Target, a DUF6972 domain-containing protein from Cyanophyceae: MPLEDGDKRKPPRGLNLAERHVQKHLPDTPQMLKLLKEDGKAHVFNDLQTLLEVTEALFESGEFVGTVRGHERYGMYFDRAIGYRIDLEGTRLPLYFAEMKIIKGEYHVIPRTKPSEVI

Starting design, an 81-residue minibinder: MERVRRILRRTLNRIERRAVSQELRMRALRTFIGIAVQNSRGLTEESFRREIEENREALERVMSPEELEEFVREMEAAIRQ

Computed backbone of the complex, before any changes:
């Protein structure tokens, strides 16, 4: 559960995209394939266009989820699958949630099944 | 706001289908996300031009000069409305 909710907090302006964290969440990149091999699964957006749309939506309408290890997170559900989780057998699970993670003036987004657990 | 989104999506989709390196696709994506973020918070011609100029070299590697000029023209028209 977020430590703070119900307010109109929005992600800060002026953040830089953490490009190094984006490629593992795009289909068939070397970074995604490494995660699939190492973790048995990978979470990816459908394509670049979807990633763009989700990112814009998160900056516009994302709800503060909480702070995890000092890093703010904002998330929202979508009314369509915006990505999928793929496993080693190639099975795909559609994902309807996305989360922005903010670290030291940088951000990136990840598709998820549900909000991160706040610790 | 909607017209800006449509132009961004169409242009990015075109770039994604090109035989360019993943690195170049990421640089184009960074630029388009920068514009889209501003669109959700008040995009202006000035802020759009800044994004274009800061990223012009990368954009010119994924779009022809004619395509880039058309994209800029369409975007500026959409922003004025």
């Amino acid at each position: 559960m977020p430590l703070e909710d119900g307010d109109k907090r929005k992600p800060p302006r002026g953040l830089n995209l953490a490009e190094r964290h984006v490629q593992k969440h795009l289909p068939d990149t070397p970074q995604m394939l490494k995660l699939l091999k190492e973790d048995g699964k990978a979470h990816v957006f459908n394509d670049l266009q979807t990633l763009l749309e989700v990112t814009e939506a998160l900056f516009e309408s994302g709800e503060f989820v909480g702070t995890v290890r000092g890093h703010e997170r904002y998330g929202m559900y979508f009314d369509r699958a915006i990505g999928y989780r793929i496993d080693l057998e190639g099975t795909r699970l559609p994902l309807y949630f996305a989360e922005m993670k903010i670290i030291k003036g940088e951000y990136h987004v990840i598709p998820r099944t549900k909000p991160s657990e706040v610790i | 706001m909607e017209r800006v989104r449509r132009i961004l999506r169409r242009t990015l989709n075109r770039i994604e289908r090109r035989a360019v390196s993943q690195e170049l696709r990421m640089r184009a994506l960074r630029t388009f996300i920068g514009i889209a973020v501003q669109n959700s918070r008040g995009l202006t011609e000035e802020s759009f031009r800044r994004e274009i100029e800061e990223n012009r070299e990368a954009l010119e590697r994924v779009m022809s000069p004619e395509e880039l000029e058309e994209f800029v023209r369409e975007m500026e028209a959409a922003i004025r409305q």

The site centered on a target helix offering hydrophobic Leu48, Leu51, Leu52 and Phe59 alongside acidic Glu53, Glu56 and Glu60. The binder's first two helices lay against it, and the second also reached target Glu19, Val22, Gln23 and a loop bearing Arg13. All structures and binding effects described here came from computation, not from experiment.

## Arg41 to Glu

With Arg41 to Glu in place on helix 2, the binder was predicted to bind the target better. The arginine had hydrogen-bonded to the backbone of target Pro11 and Phe59, but it held a positive charge beside target Arg13. Glutamate gave up those bonds and formed a salt bridge with Arg13, probably turning repulsion into attraction. Binder Arg9 also gained a bridge to target Glu56. This variant became the current lead.

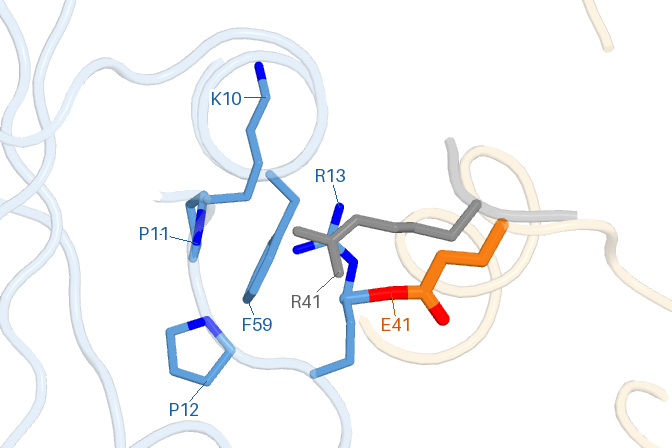
Arg41 to Glu, with the old side chain in gray, the new one in orange and target residues, including Pro11, Arg13 and Phe59, in blue. Only one of the repeated predictions is pictured each time, with dashes for its possible hydrogen bonds; the text goes by what most predictions agree on, which may be fewer bonds.

## Ile33 to Val, Val37 to Ile, Gln38 to Gly

In a word, the prediction for Ile33 to Val, Val37 to Ile and Gln38 to Gly, all on helix 2, was worse. Val33 still met target Leu52 and Thr55, while Ile37 added packing and a backbone hydrogen bond with target Arg13, which Gly38 only grazed. However, both newly gained salt bridges disappeared, which may have outweighed the added contacts.

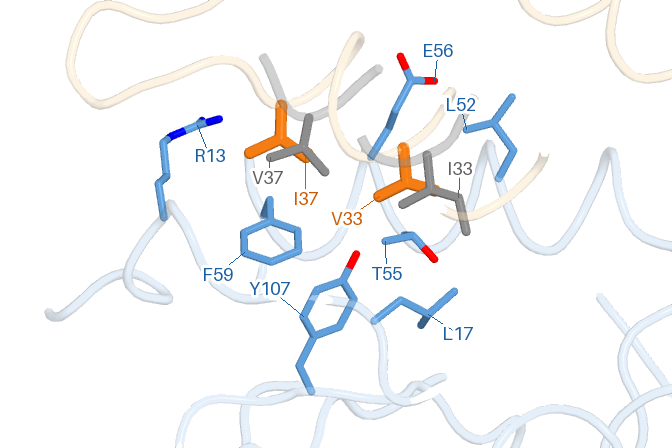
Ile33 to Val and Val37 to Ile, with target Arg13, Leu52, Thr55 and Phe59.

## Phe32 to Arg

Phe32 to Arg seemed to hurt modelled binding badly. This helix 2 phenylalanine had only brushed target Leu52, yet the variant could not be placed reliably on the target. So little contact does not explain the loss; perhaps the ring supported the binder's own fold.

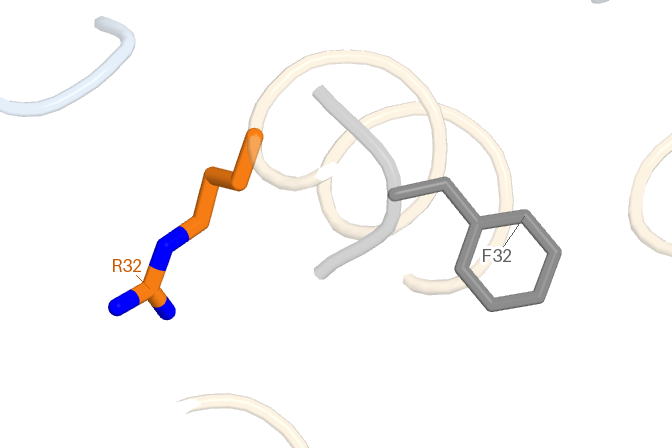
Phe32 to Arg, overlaid on the current lead's pose, with no target residue near enough to draw.

## Arg25 to Tyr, Ile33 to Trp

With Arg25 to Tyr and Ile33 to Trp on helix 2, the binder was expected to bind far worse. Arg25 had rested against target Leu48, and Ile33 against Leu52 and Thr55, but the variant had no dependable binding geometry. Tryptophan may have been too bulky for that space, though the tyrosine could also have been responsible.

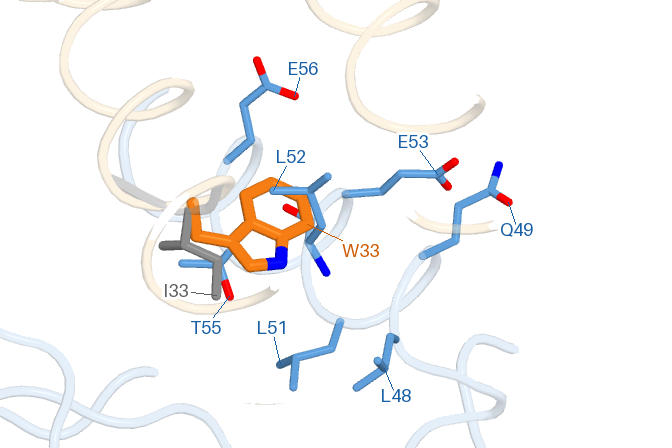
Ile33 to Trp, overlaid on the current lead's pose, near target Leu51, Leu52 and Thr55.

## Asn13 to Arg, Met26 to Phe

The computed verdict on Asn13 to Arg with Met26 to Phe was better. On helix 1, position 13 remained at the fringe of target Gln49. On helix 2, phenylalanine kept methionine's contacts with target Val22 and Gln23 and exchanged Leu26 for Glu19. Binder Glu16 gained a hydrogen bond to the Gln49 backbone, while Ile33 loosened and Arg9 lost its bridge to target Glu53. The broad ring may have suited its patch, but this pair could not separate the two effects. Both substitutions entered the current lead.

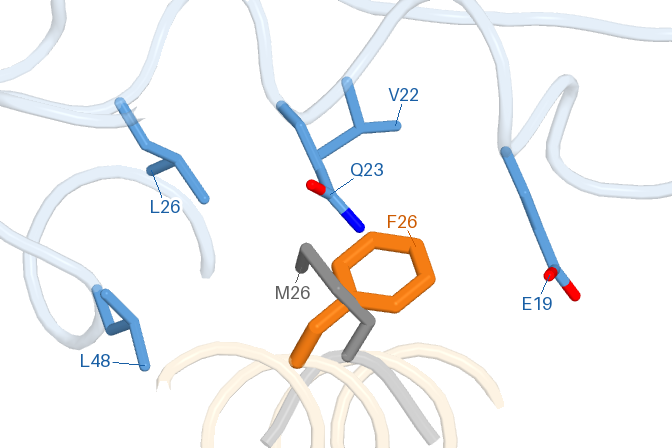
Met26 to Phe, with target Glu19, Val22, Gln23 and Leu26.

## Ser40 to Lys

Ser40 to Lys appeared to weaken predicted binding sharply. On helix 2, serine had skimmed target Phe59, and lysine made similarly faint contact with Glu56, Phe59 and Glu60. A positive charge looked well matched to those glutamates, but no salt bridge formed. The contacts left the size of the loss unexplained.

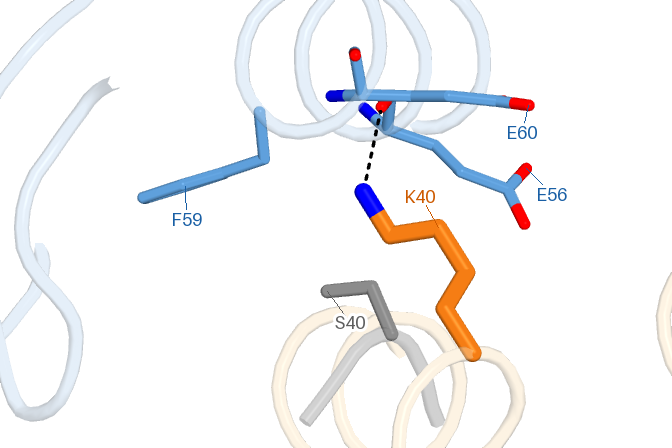
Ser40 to Lys, with target Glu56, Phe59 and Glu60.

## Arg13 to Asp

Once binder Arg13 was changed to Asp, predicted binding was far worse. Arginine had made only glancing contact with target Gln49, yet the aspartate variant found no convincing placement. A negative charge may have been unwelcome opposite a target stretch that included Asp47 and Glu53, and aspartate also tends to destabilize helices.

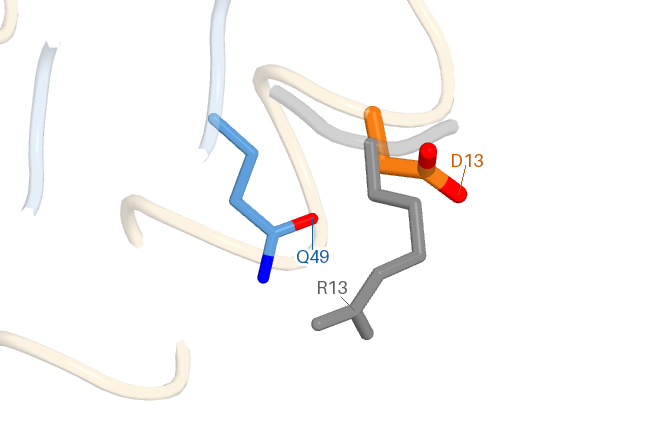
Binder Arg13 to Asp, with target Gln49.

## Gln22 to Pro, Phe26 to Leu, Met63 to Leu

Taken together, Gln22 to Pro, Phe26 to Leu and Met63 to Leu came out worse in the prediction. Proline removed a hydrogen bond from helix 2 to the backbone of target Asp28. The leucine at 26 lost target Val22 while reaching target Leu26, and loop position 63 had no lasting target contact either way. Binder Glu16 also lost its bond to the target's Gln49 backbone. New packing by binder Leu29, Arg30 and Ile33 apparently did not compensate.

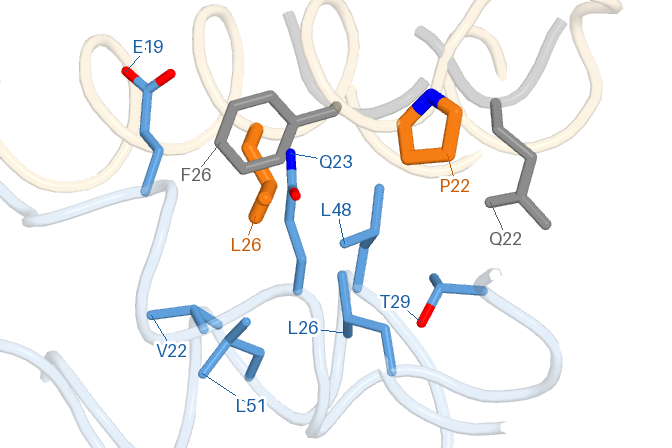
Phe26 to Leu and Gln22 to Pro, with target Glu19, Val22, Gln23, Leu26 and Thr29.

## Phe26 to Leu, Arg30 to Ala, Ile33 to Leu

Phe26 to Leu, Arg30 to Ala and Ile33 to Leu together seemed to help computed binding. Where Ile33 had made only marginal contacts, Leu33 settled against target Leu17, Leu51, Leu52 and Thr55, and binder Val37 reached target Tyr107. Ala30 gave up the salt bridge to target Glu19, but binder Arg27 took it over. The leucine at 26 retained only target Gln23.

Leucine branches farther from the backbone than isoleucine, which may have fitted the hydrophobic surface facing position 33, although that substitution was not tested alone. All three were carried into the current lead.

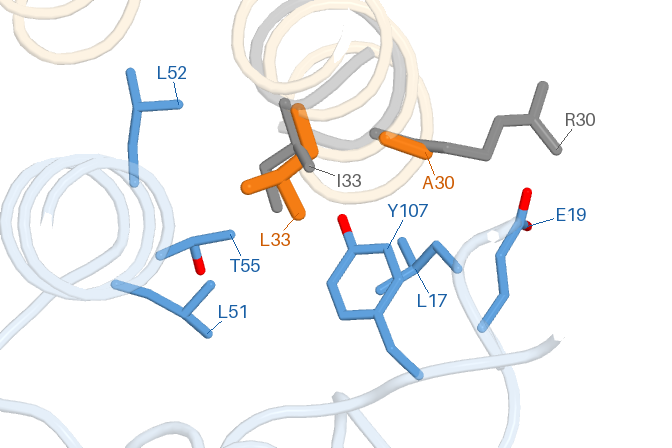
Ile33 to Leu and Arg30 to Ala, with target Leu17, Glu19, Leu51, Leu52 and Thr55.

## Glu16 to Ile

With Glu16 to Ile on helix 1, the binder was modelled as binding far worse. Glutamate had lain against target Asp47 and Leu48 and hydrogen-bonded to the Leu48 backbone. Isoleucine removed the like-charge pairing with Asp47, but its side chain cannot accept a hydrogen bond, and no trustworthy complex emerged. The backbone anchor was probably worth more than the repulsion cost.

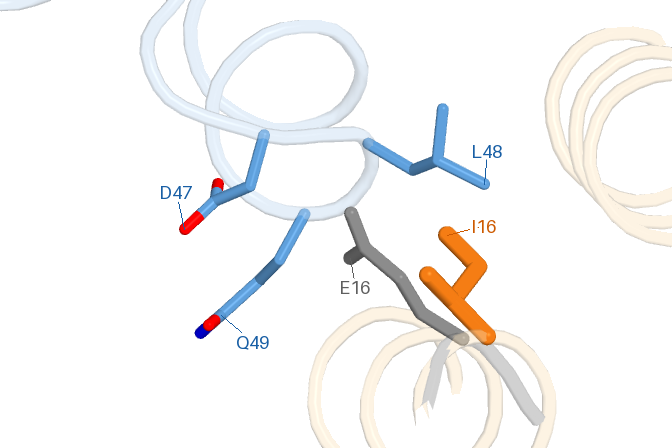
Glu16 to Ile, overlaid on the current lead's pose, with target Asp47, Leu48 and Gln49.

## Leu12 to Ala, Arg27 to Lys

In short, Leu12 to Ala with Arg27 to Lys was predicted to be much worse. Lys27 preserved the salt bridge to target Glu19. On helix 1, however, Leu12 had nestled against target Leu48 and Leu52, whereas alanine scarcely reached Leu52. Helix 2 also lost packing, from Leu33 to target Leu51 and from Val37 to target Tyr107. The missing leucine was the likelier cause, though it was not isolated.

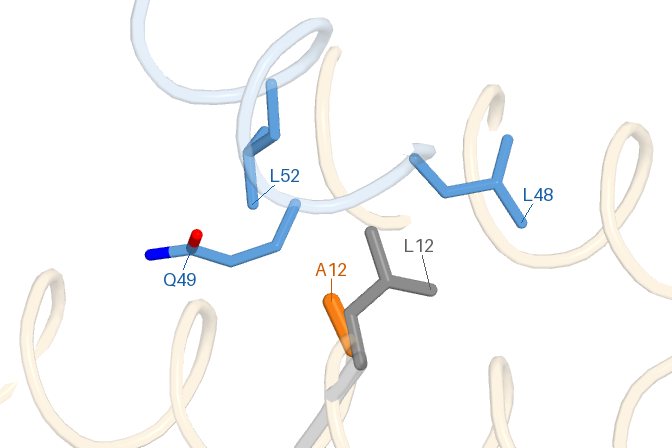
Leu12 to Ala, with target Leu48, Gln49 and Leu52.

## Arg5 to Lys, Arg9 to His, Leu33 to Ala

Arg5 to Lys, Arg9 to His and Leu33 to Ala together looked very damaging to predicted binding. On helix 1, Lys5 kept the bridge to target Glu60, and His9 traded a salt bridge with Glu56 for hydrogen bonds to Gln49 and Glu56. Ala33 surrendered leucine's close packing, and binder Glu41 lost its hydrogen bonds to target Arg13 and Gly14. Plausibly, new polar contacts could not make up for an underfilled hydrophobic center.

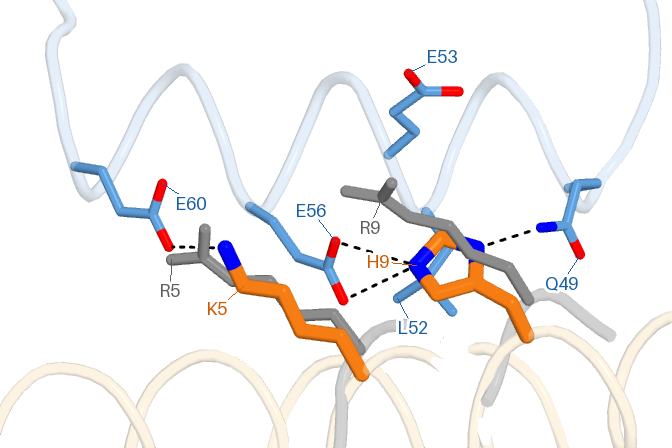
Arg9 to His and Arg5 to Lys, with target Gln49, Glu53, Glu56 and Glu60.

## Leu12 to Glu

Carrying Leu12 to Glu, the binder was expected to bind far worse. Leucine's contacts with target Leu48 and Leu52 gave way to an uncertain placement of the whole binder. Burying a charge against leucines is costly, and alongside the alanine variant, this suggested that position 12 needed a sizeable hydrophobic side chain.

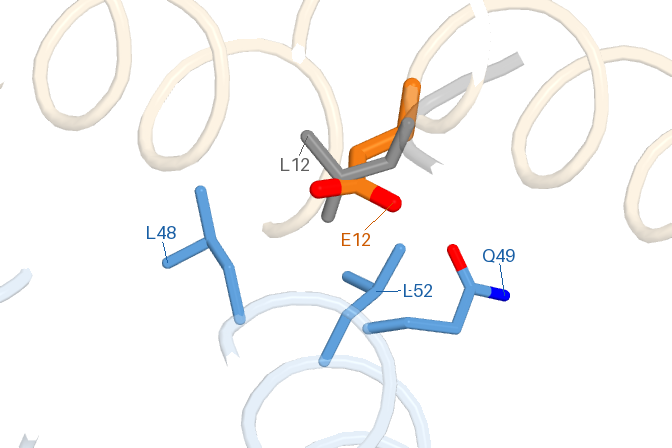
Leu12 to Glu, with target Leu48, Gln49 and Leu52.

## Leu26 to Phe

For binder Leu26 to Phe, the one-word prediction was better. Leucine had engaged only target Gln23, while the ring spread across Glu19, Val22 and Gln23, probably covering the patch more fully. This single substitution implied that the earlier trio containing Ala30 and Leu33 had improved despite its leucine at 26. Phenylalanine rejoined the current lead.

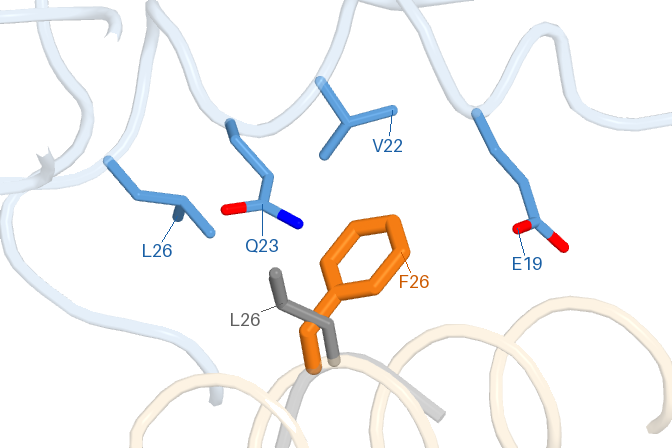
Binder Leu26 to Phe, with target Glu19, Val22, Gln23 and Leu26.

## Arg13 to Gln

Binder Arg13 to Gln seemed roughly neutral for computed binding. Both side chains leaned on target Gln49, so a positive charge appeared unnecessary here. The aspartate result therefore more likely reflected aspartate's own drawbacks than the loss of arginine. The current lead kept Arg13.

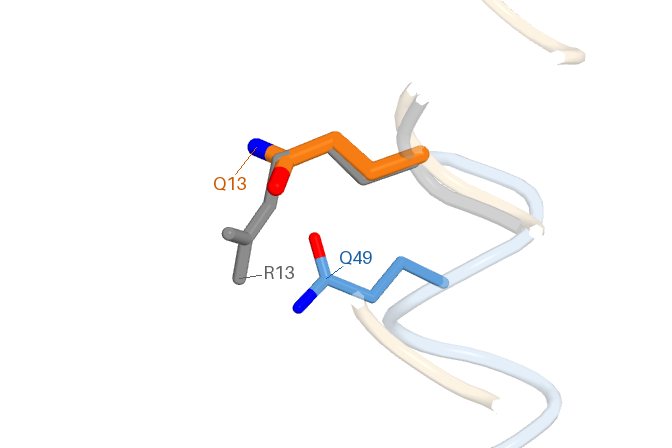
Binder Arg13 to Gln, with target Gln49.

## Arg27 to Ala

With Arg27 to Ala in place, the binder was predicted to bind worse. Arginine had formed a salt bridge from helix 2 to target Glu19, and alanine made no persistent contact. With binder Arg30 already gone, Glu19 was presumably left without a charged partner. Arg27 was retained.

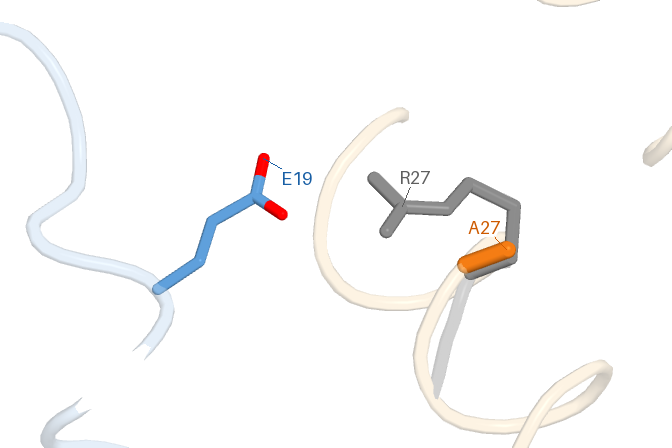
Arg27 to Ala, with target Glu19.

## The resulting design and the target's preferences

The best design overall: MERVRRILRRTLRRIERRAVSQELRFRALATFLGIAVQNSEGLTEESFRREIEENREALERVMSPEELEEFVREMEAAIRQ

It carried Asn13 to Arg, Met26 to Phe, Arg30 to Ala, Ile33 to Leu and Arg41 to Glu. It was predicted to bind far better than the start, with a confidently modelled interface.

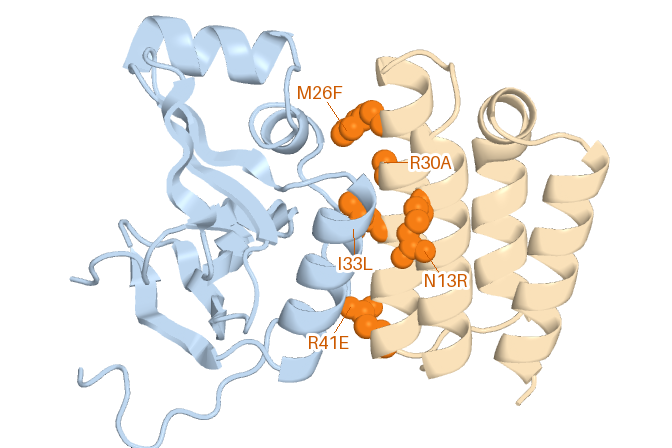
The whole final complex, with the target in pale blue, the binder in pale orange and side chains that differ from the start as orange spheres.

The predictions favored a well-filled hydrophobic center: binder Leu12 against target Leu48 and Leu52, and binder Leu33 against Leu17, Leu51, Leu52 and Thr55, flanked by binder Leu29 and Val37. At position 26, they preferred phenylalanine to leucine over the target's Val22 patch.

Around that center, they favored complementary polar groups: basic residues at binder positions 5 and 9 facing target Glu60 and Glu56, another at 27 for Glu19, glutamate at 41 beside target Arg13, and glutamate at 16 to hold the target's Leu48 and Gln49 backbone. Binder position 13 accepted arginine or glutamine.

They argued against acids at 12 or 13, isoleucine at 16, alanine at 27, arginine at 32 and lysine at 40. Variants that shrank position 12, or made 33 smaller or much larger, also fared poorly, though always in company with other substitutions.